Nanobody design against a Sphingopyxis DUF6894 protein

The surface covered by the binder combined a helical face, neighboring strand residues and several loops, with a hydrophobic patch bordered by acidic side chains. It belonged to a DUF6894 domain-containing protein from Sphingopyxis, and the binder was a nanobody (VHH) that reached it with all three binding loops, CDR1, CDR2 and CDR3. All structures and changes in binding were computed predictions, unconfirmed by measurement.

Target sequence: MPRFFFHLFDGAEEIDAQGSELDDDASALREAIRFGGGLLRDDPDMLVRDQGLRINVTDESGELNCALIVQIVDAKWRPPPGG

Starting binder: EVQLVESGGGLVQAGGSLRLFCAASGFKSRHYLDAWLRQAPGKRREWVADITFRGRTNYADSVKDRFTISRDNAKNTVSLQMNSLKPEDTAIYFCARRVLGPRSFLDGNRGEPRYWGQGTQVTVSS

Predicted structure:
Amino acid sequence: MPRFFFHLFDGAEEIDAQGSELDDDASALREAIRFGGGLLRDDPDMLVRDQGLRINVTDESGELNCALIVQIVDAKWRPPPGG
Amino acid sequence: EVQLVESGGGLVQAGGSLRLFCAASGFKSRHYLDAWLRQAPGKRREWVADITFRGRTNYADSVKDRFTISRDNAKNTVSLQMNSLKPEDTAIYFCARRVLGPRSFLDGNRGEPRYWGQGTQVTVSS
Repeated sequence: MPRFFFHLFDGAEEIDAQGSELDDDASALREAIRFGGGLLRDDPDMLVRDQGLRINVTDESGELNCALIVQIVDAKWRPPPGG
Repeated sequence: EVQLVESGGGLVQAGGSLRLFCAASGFKSRHYLDAWLRQAPGKRREWVADITFRGRTNYADSVKDRFTISRDNAKNTVSLQMNSLKPEDTAIYFCARRVLGPRSFLDGNRGEPRYWGQGTQVTVSS
């Protein structure tokens, strides 16, 4: 079974040194989504507007397989009126 | 090497107070939830209180308004202030940490802590 590593970046770096044996690339993507989603469910305050969440999924060689990126966007922000 | 060490347990009279401490060492993750659980004789272990790294707290109904969980990030400790103690609070109290890493959210909603202290006895006399 391939081994995948899930590295977390949220303003600080948390390297996955242990890895997980998963069936394939699709399984690794699902795991990254579960991991990121679970973090946000358990700690919704972890994200700040200027700092996102990134999970890089690599194989044993360190080659990037995929990345999950979550950002907070303030859709109600408006520029000040001209002038 | 990760480690959780409880202290502060003891014998106290009903209506009294006690403060438990949990010192954490060797952990590298900033994403975790610390919890106090307790186990009375002949009963299942029950969740008492928990706190996230950023300070969000939750309490069991049976201890709400009497117990306060808090953390000291400078000392890497978690504490449980127990006021208005009752004989039914008698139990072994465990500090536990759930590190939120890959695979932490498998098996549905049962994110059991993976790291446990040895427990500290709290005995509340009548």

Residues were numbered sequentially along each chain, without an antibody numbering scheme. Each design made one or more swaps in the incumbent, the best binder up to that point, and was compared with it. Swaps were carried forward only when a design became the incumbent.

Design 1. Arg30→Ser changed a CDR1 residue that formed a salt bridge with target Asp10, lay against Ala12 and made a backbone hydrogen bond to Glu14. When introduced into this binder, the swap was predicted to impair binding. No reliable pose emerged, but a short, neutral serine could not keep a salt bridge, which was plausibly the cost.

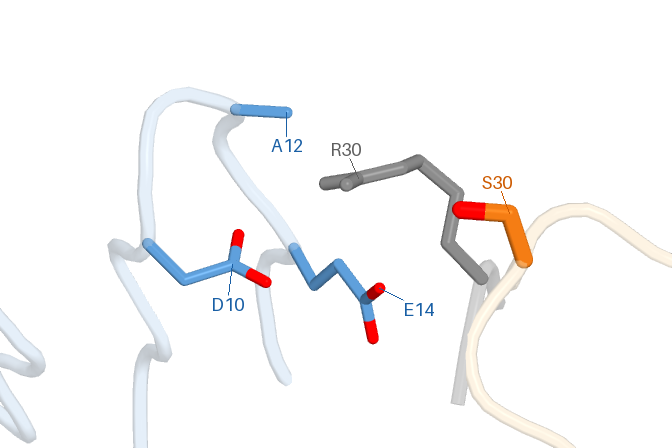
Arg30→Ser is overlaid on the earlier pose near target Asp10, Ala12 and Glu14, with the old side chain gray, the new one orange and target residues blue. Throughout, dashed lines are the polar contacts of just the one model drawn; the discussion ignores those that don't recur across predictions.

Design 2. Pro102→Leu replaced a CDR3 proline that rested on target Phe6, in a strand, and Phe35, in a helix. This swap weakened predicted affinity. The binder could not be placed with confidence. Since leucine is also nonpolar, proline's compact ring or its restraint of the backbone probably mattered beyond hydrophobicity.

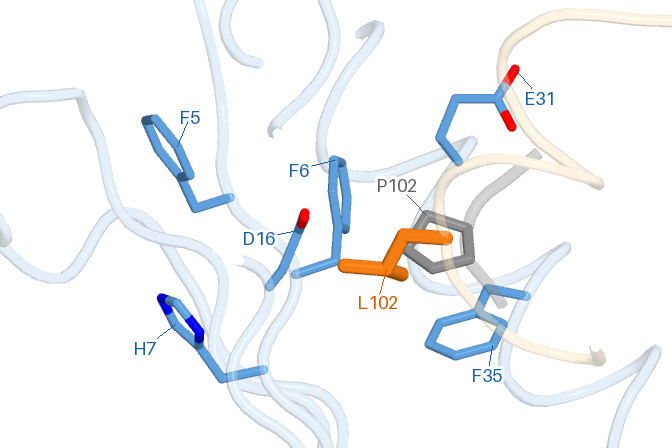
Pro102→Leu is shown with target residues including Phe6, Glu31 and Phe35.

Design 3. Pro102→Gln put a polar amide in place of the same proline, beside target Phe6 and Phe35. Introduced into this binder, it was a predicted setback for binding. The pose was again uncertain. Two flexible replacements of different polarity had both fared worse, suggesting a preference for proline's shape.

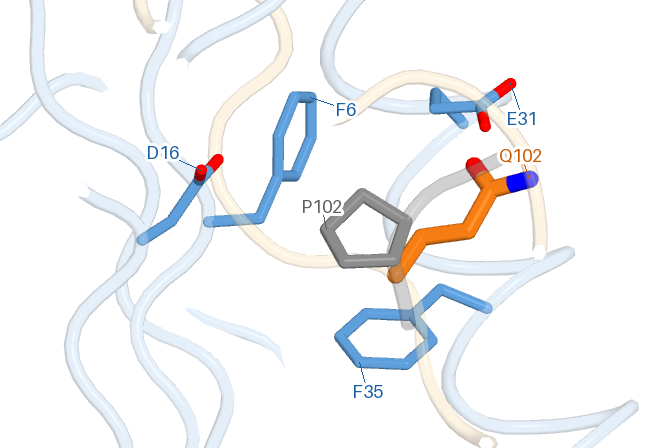
Pro102→Gln is overlaid on the earlier pose near target Phe6, Asp16, Glu31 and Phe35.

Design 4. Arg54→His in CDR2 came with Phe105→Tyr and Asp107→His in CDR3. Arg54 had paired with target Asp43 and touched Met46, Phe105 had covered target Phe35, Gly38, Leu39 and Asp42, and Asp107 had no lasting contact. When these swaps were modeled, the complex was stabilized, and this design became the incumbent. His54 hydrogen-bonded to target Asp43 and lay against Asp45 and Met46. Tyr105 kept the ring's contacts and added a hydrogen bond to target Asp42, while His107 made a backbone hydrogen bond to target Glu31. Binder Leu100 lost contact with target Leu39. The new bonds and the removal of an acid near an acidic surface may have helped, but no single swap could be credited.

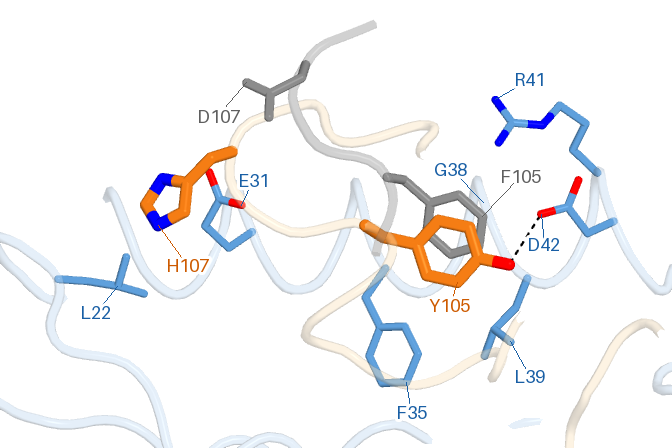
Phe105→Tyr and Asp107→His are shown with target residues including Glu31, Phe35, Leu39 and Asp42.

Design 5. Leu106→Met altered a CDR3 residue lying against target Phe6 and Glu31. In this binder the swap improved predicted binding, giving a new incumbent. Met106 kept both contacts and also reached target Ser20, probably because its unbranched chain was longer and more adaptable. Binder Leu100 regained target Leu39, while binder Arg56 and Pro102 lost contact with target Pro44 and Asp16, respectively.

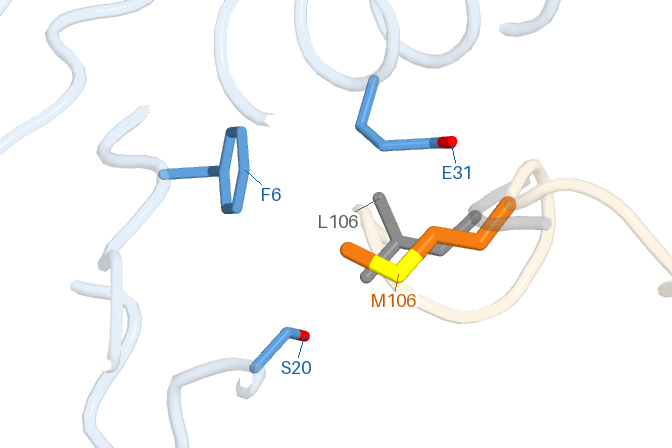
Leu106→Met is shown with target Phe6, Ser20 and Glu31.

Design 6. Thr52→Pro changed a CDR2 residue that touched target Asp43. Predicted affinity fell sharply. There was no dependable pose to inspect, but proline lacks a backbone amide hydrogen and restricts the chain, so it may have distorted CDR2.

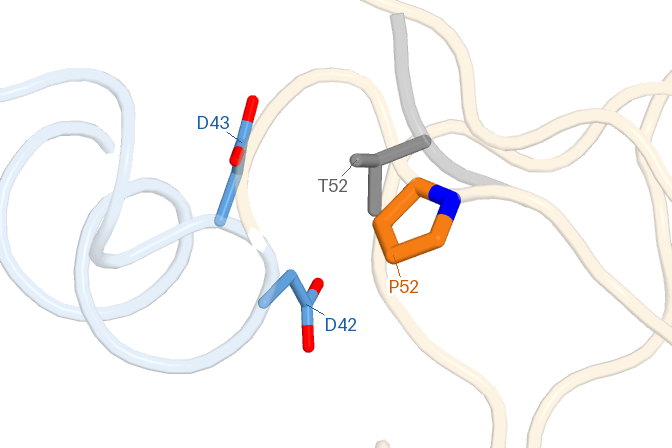
Thr52→Pro is overlaid on the earlier pose near target Asp42 and Asp43.

Design 7. Lys28→Thr, Met106→Ile and His107→Tyr were made together. Lys28, in CDR1, had no consistent partner. Met106 touched target Phe6, Ser20 and Glu31, and His107 met target Arg34 and made a backbone hydrogen bond to Glu31. Together the swaps were a large setback for predicted binding. The pose was unresolved. Branched isoleucine or bulkier tyrosine may have fitted poorly against the helix, but their effects could not be separated.

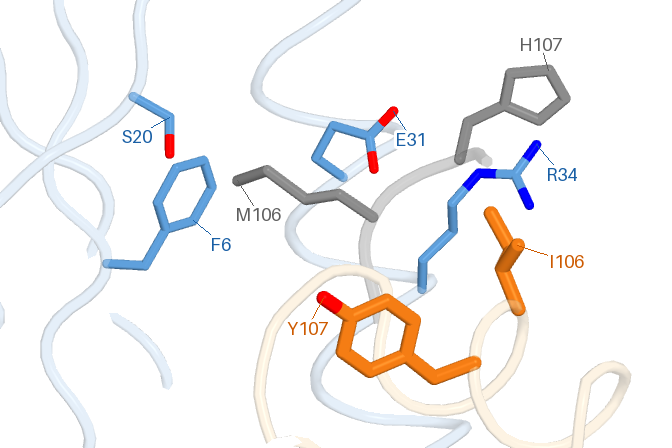
Met106→Ile and His107→Tyr are overlaid on the earlier pose near target Phe6, Ser20, Glu31 and Arg34.

Design 8. Leu100→Tyr enlarged a CDR3 residue that rested on target Leu39. When it was modeled, the complex was destabilized. In a shifted pose, Tyr100 covered target Phe35, Gly38 and Leu39 and hydrogen-bonded to Asp42, the patch used by the incumbent's Tyr105. Some hydrogen bonds formed elsewhere, but binder Arg103 lost its interactions with target Asp16, Gln18 and Ser20. Accommodating the ring apparently cost more than it gained.

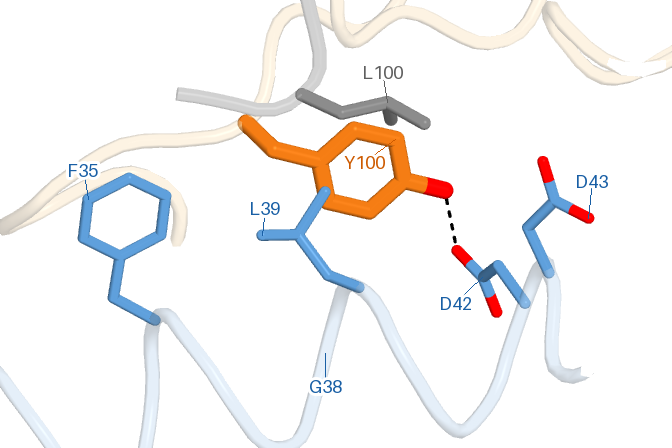
Leu100→Tyr is shown with target Phe35, Gly38, Leu39, Asp42 and Asp43.

Design 9. Arg56→Lys exchanged one positive side chain for another in CDR2, where arginine formed a salt bridge with target Asp45. When introduced, it had essentially no effect on predicted binding, and the incumbent stayed. Lys56 only grazed target Pro44 and Asp45, suggesting that the bridge contributed little, as is common for exposed ion pairs.

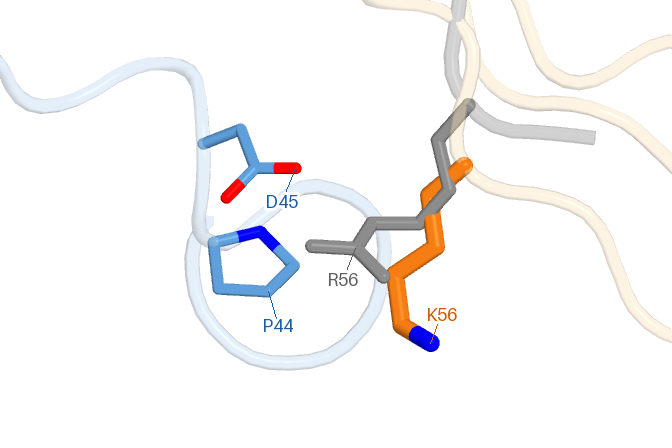
Arg56→Lys is shown with target Pro44 and Asp45.

Design 10. Arg103→Gly removed a CDR3 side chain that ran along a target loop, pairing with Asp16, touching Gln18, and hydrogen-bonding to Ser20 and the Gly19 backbone. The swap greatly weakened computed affinity. Gly103 made only a backbone hydrogen bond to target Glu31. Despite some new packing elsewhere, binder Arg98 lost its salt bridge to target Asp42, and binder Met106 left target Phe6 and Ser20. Arginine had probably helped to anchor much of CDR3.

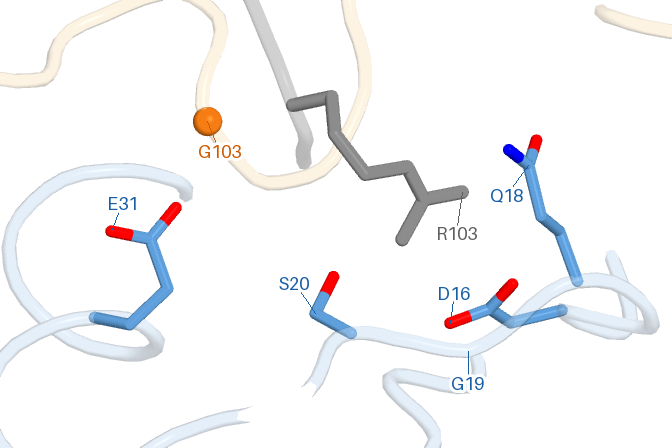
Arg103→Gly is shown with target Asp16, Gln18, Gly19, Ser20 and Glu31.

Design 11. Ser29→Phe replaced a CDR1 serine that hydrogen-bonded to target Glu14. The modeled complex was about as stable as before, so serine stayed. Phe29 lay against target Leu8 and Glu14, and binder Arg30 also gained packing against that glutamate. The added contact may have roughly repaid the lost hydrogen bond.

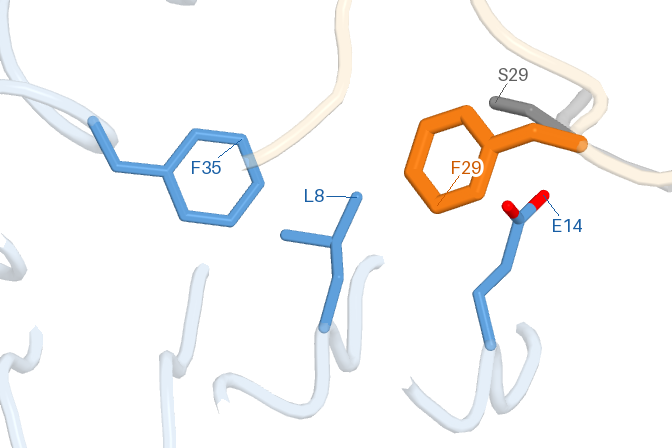
Ser29→Phe is shown with target Leu8, Glu14 and Phe35.

Design 12. Arg30→Ser, Arg56→Ser and Tyr105→Phe were combined. The arginines had formed salt bridges with target Asp10 and Asp45, respectively, and Tyr105 had lain on the helix, hydrogen-bonded to target Asp42. In this binder the swaps were predicted to impair binding severely. No trustworthy pose resulted. Arg30→Ser had already been unfavorable alone, and losing another positive charge and the hydroxyl may have compounded it.

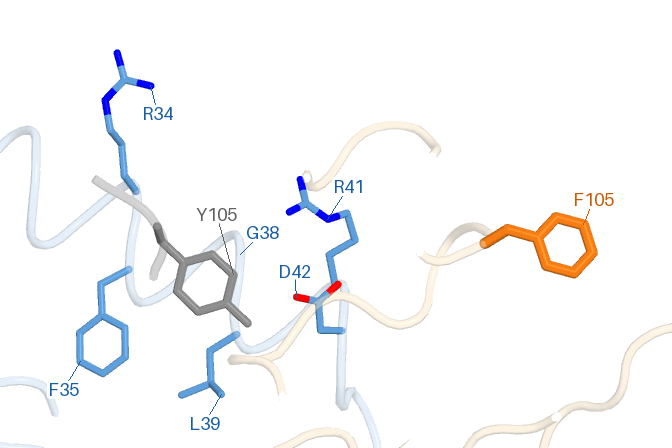
Tyr105→Phe is overlaid on the earlier pose near target residues including Phe35, Gly38, Leu39 and Asp42.

Design 13. Leu100→Lys placed a charge at the CDR3 position touching target Leu39. Predicted affinity was much weaker. The binder's placement was uncertain, but acids nearby on the target apparently did not compensate for bringing a charge against nonpolar surface. Together with the tyrosine result, this suggested a site suited to a medium-sized hydrophobic residue.

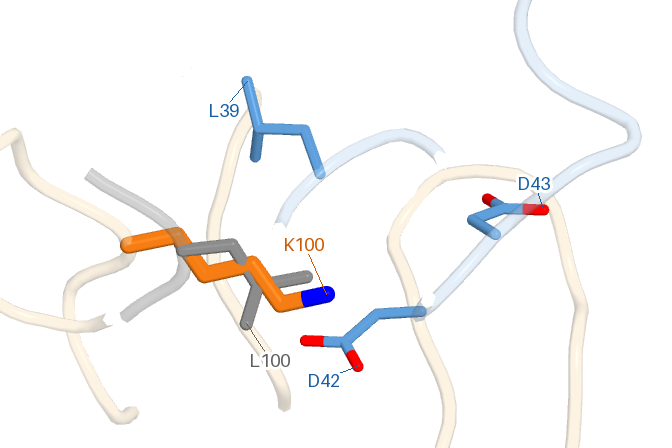
Leu100→Lys is shown with target Leu39, Asp42 and Asp43.

Design 14. Tyr105→Asp replaced the ring that covered target Phe35, Gly38 and Leu39 and hydrogen-bonded to Asp42. Introduced here, it was a major setback for predicted binding. No pose was convincing. A glycine leaves room on a helix for a flat ring, and aspartate probably left that space unfilled while repelling target Asp42.

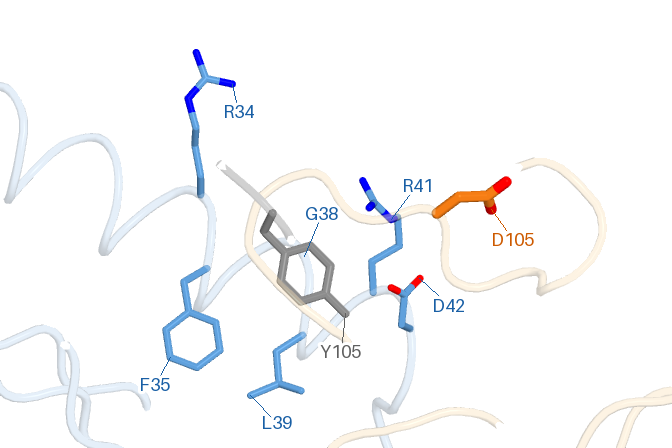
Tyr105→Asp is overlaid on the earlier pose near target residues including Phe35, Gly38, Leu39 and Asp42.

Design 15. Gly101→Thr added a side chain where CDR3 only brushed target Phe35. When it was modeled, the complex was strongly stabilized, and this design became the incumbent. Thr101 lay against target Asp16 and hydrogen-bonded to Gln18, and the pose shifted. Binder Ser29 moved its hydrogen bond from target Glu14 to Asp10, while binder Arg30 lost its bonds to both and settled against the like-charged target Arg49. The new loop contacts, perhaps with a stiffer CDR3, seemed to outweigh that awkward pairing.

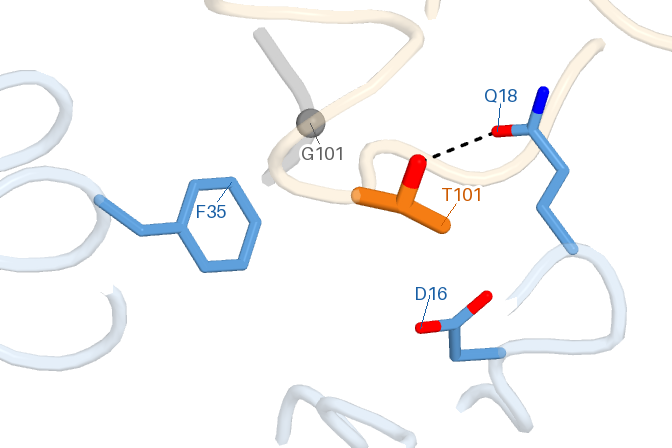
Gly101→Thr is shown with target Asp16, Gln18 and Phe35.

Design 16. Ser29→Tyr changed the CDR1 serine now hydrogen-bonded to target Asp10. When introduced into this binder, it impaired predicted binding. The pose moved, Tyr29 rested on target Glu14, and binder Arg30 left target Arg49 to pair with that glutamate. Binder His31 lost its packing against target Asp10. Phenylalanine had been tolerated in the earlier pose, so a ring here may have become costly once the serine engaged target Asp10.

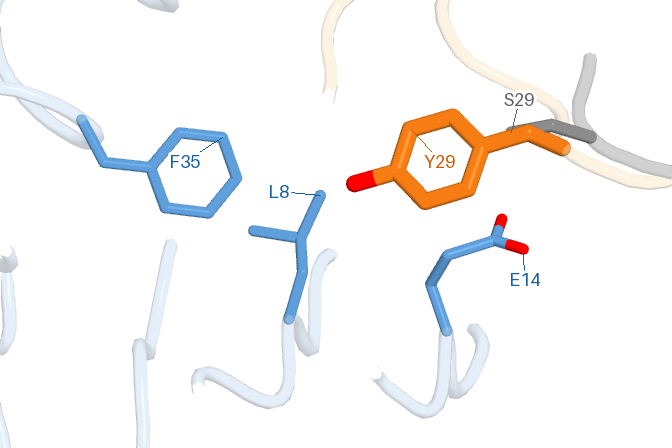
Ser29→Tyr is shown near target Leu8, Glu14 and Phe35, with the old binder overlaid on the new pose.

Design 17. Phe53→His and Arg56→Asp in CDR2 accompanied Arg110→Tyr in CDR3. Phe53 had lain against target Leu39, Asp42 and Asp43, whereas Arg56 only skimmed target Asp42 and Arg110 target Gln18. The combination was a predicted setback for binding. His53 scarcely reached target Asp43, Asp56 had no stable partner, and Tyr110 remained peripheral. Lost phenylalanine packing or a more negative binder could explain the result, though neither was isolated.

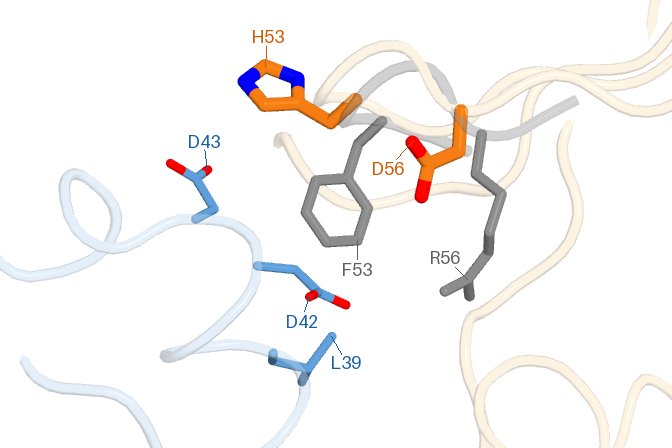
Phe53→His and Arg56→Asp are shown with target Leu39, Asp42 and Asp43.

Design 18. His54→Thr, Thr101→Asn and Ser104→Asp came together. His54 had touched target Asp42, Thr101 had engaged target Asp16 and Gln18, and Ser104 had grazed that glutamine. The modeled complex was greatly destabilized. In a shifted pose, Thr54 hydrogen-bonded to target Asp43, Asn101 only brushed target Phe35, and Asp104 held no contact. CDR1 regained earlier bonds to target Asp10 and Glu14. This resembled a reversal of design 15, pointing to the loss of Thr101, although the other swaps may have contributed.

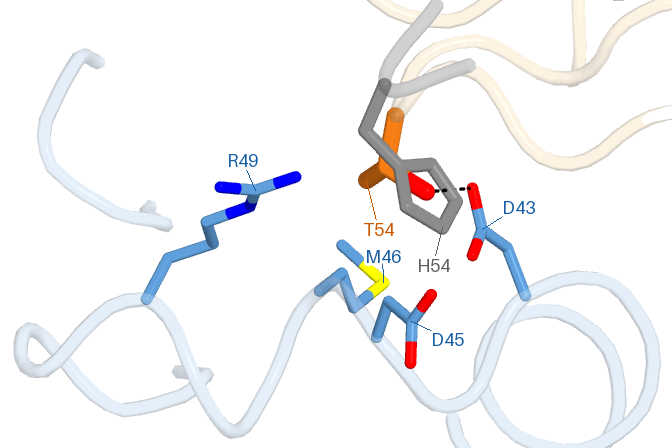
His54→Thr is shown near target Asp43, Asp45, Met46 and Arg49, with the old binder overlaid on the new pose.

The best binder overall was design 15, carrying Arg54→His, Gly101→Thr, Phe105→Tyr, Leu106→Met and Asp107→His. Its predicted binding was far better than that of the starting binder, and its interface was modeled with confidence.

Final binder: EVQLVESGGGLVQAGGSLRLFCAASGFKSRHYLDAWLRQAPGKRREWVADITFHGRTNYADSVKDRFTISRDNAKNTVSLQMNSLKPEDTAIYFCARRVLTPRSYMHGNRGEPRYWGQGTQVTVSS

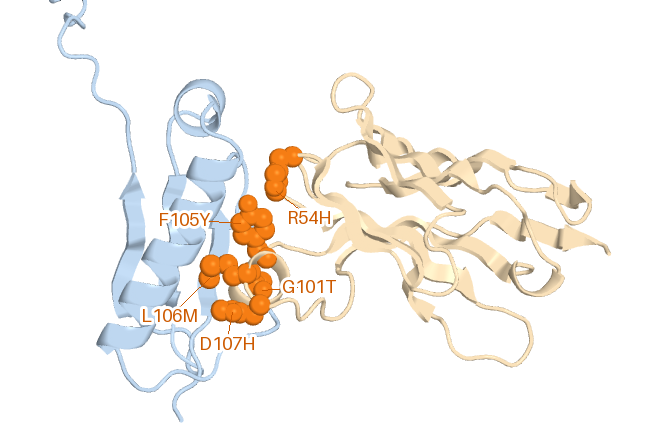
The whole final complex is shown with the target pale blue, the binder pale orange and the side chains that differ from the start as orange spheres.

The predictions favored a CDR3 that covered the target's hydrophobic patch while hydrogen-bonding to the adjacent loop. On the patch, this meant medium-sized, nonpolar Leu100, compact Pro102 against target Phe6 and Phe35, flexible Met106, and aromatic Tyr105 over target Gly38 with a hydrogen bond to Asp42. Along the target loop from Asp16 to Ser20, it meant small, polar Thr101 and long, hydrogen-bonding Arg103. Around this core, the final binder placed small Ser29 at target Asp10, Phe53 and His54 near target Asp42, and His107 at target Glu31, although the last three positions were never varied alone.

The predictions disfavored replacing binder Pro102, stripping the side chain from Arg103, or introducing a large ring or positive charge at position 100, an acid at 105 or proline at 52. Arginine was preferred to serine at binder position 30, at least in the early pose. At the edges, lysine at 56 was tolerated and aromatic rings at 29 offered no predicted gain, so added contacts appeared most useful when they strengthened CDR3's hold on both patch and loop.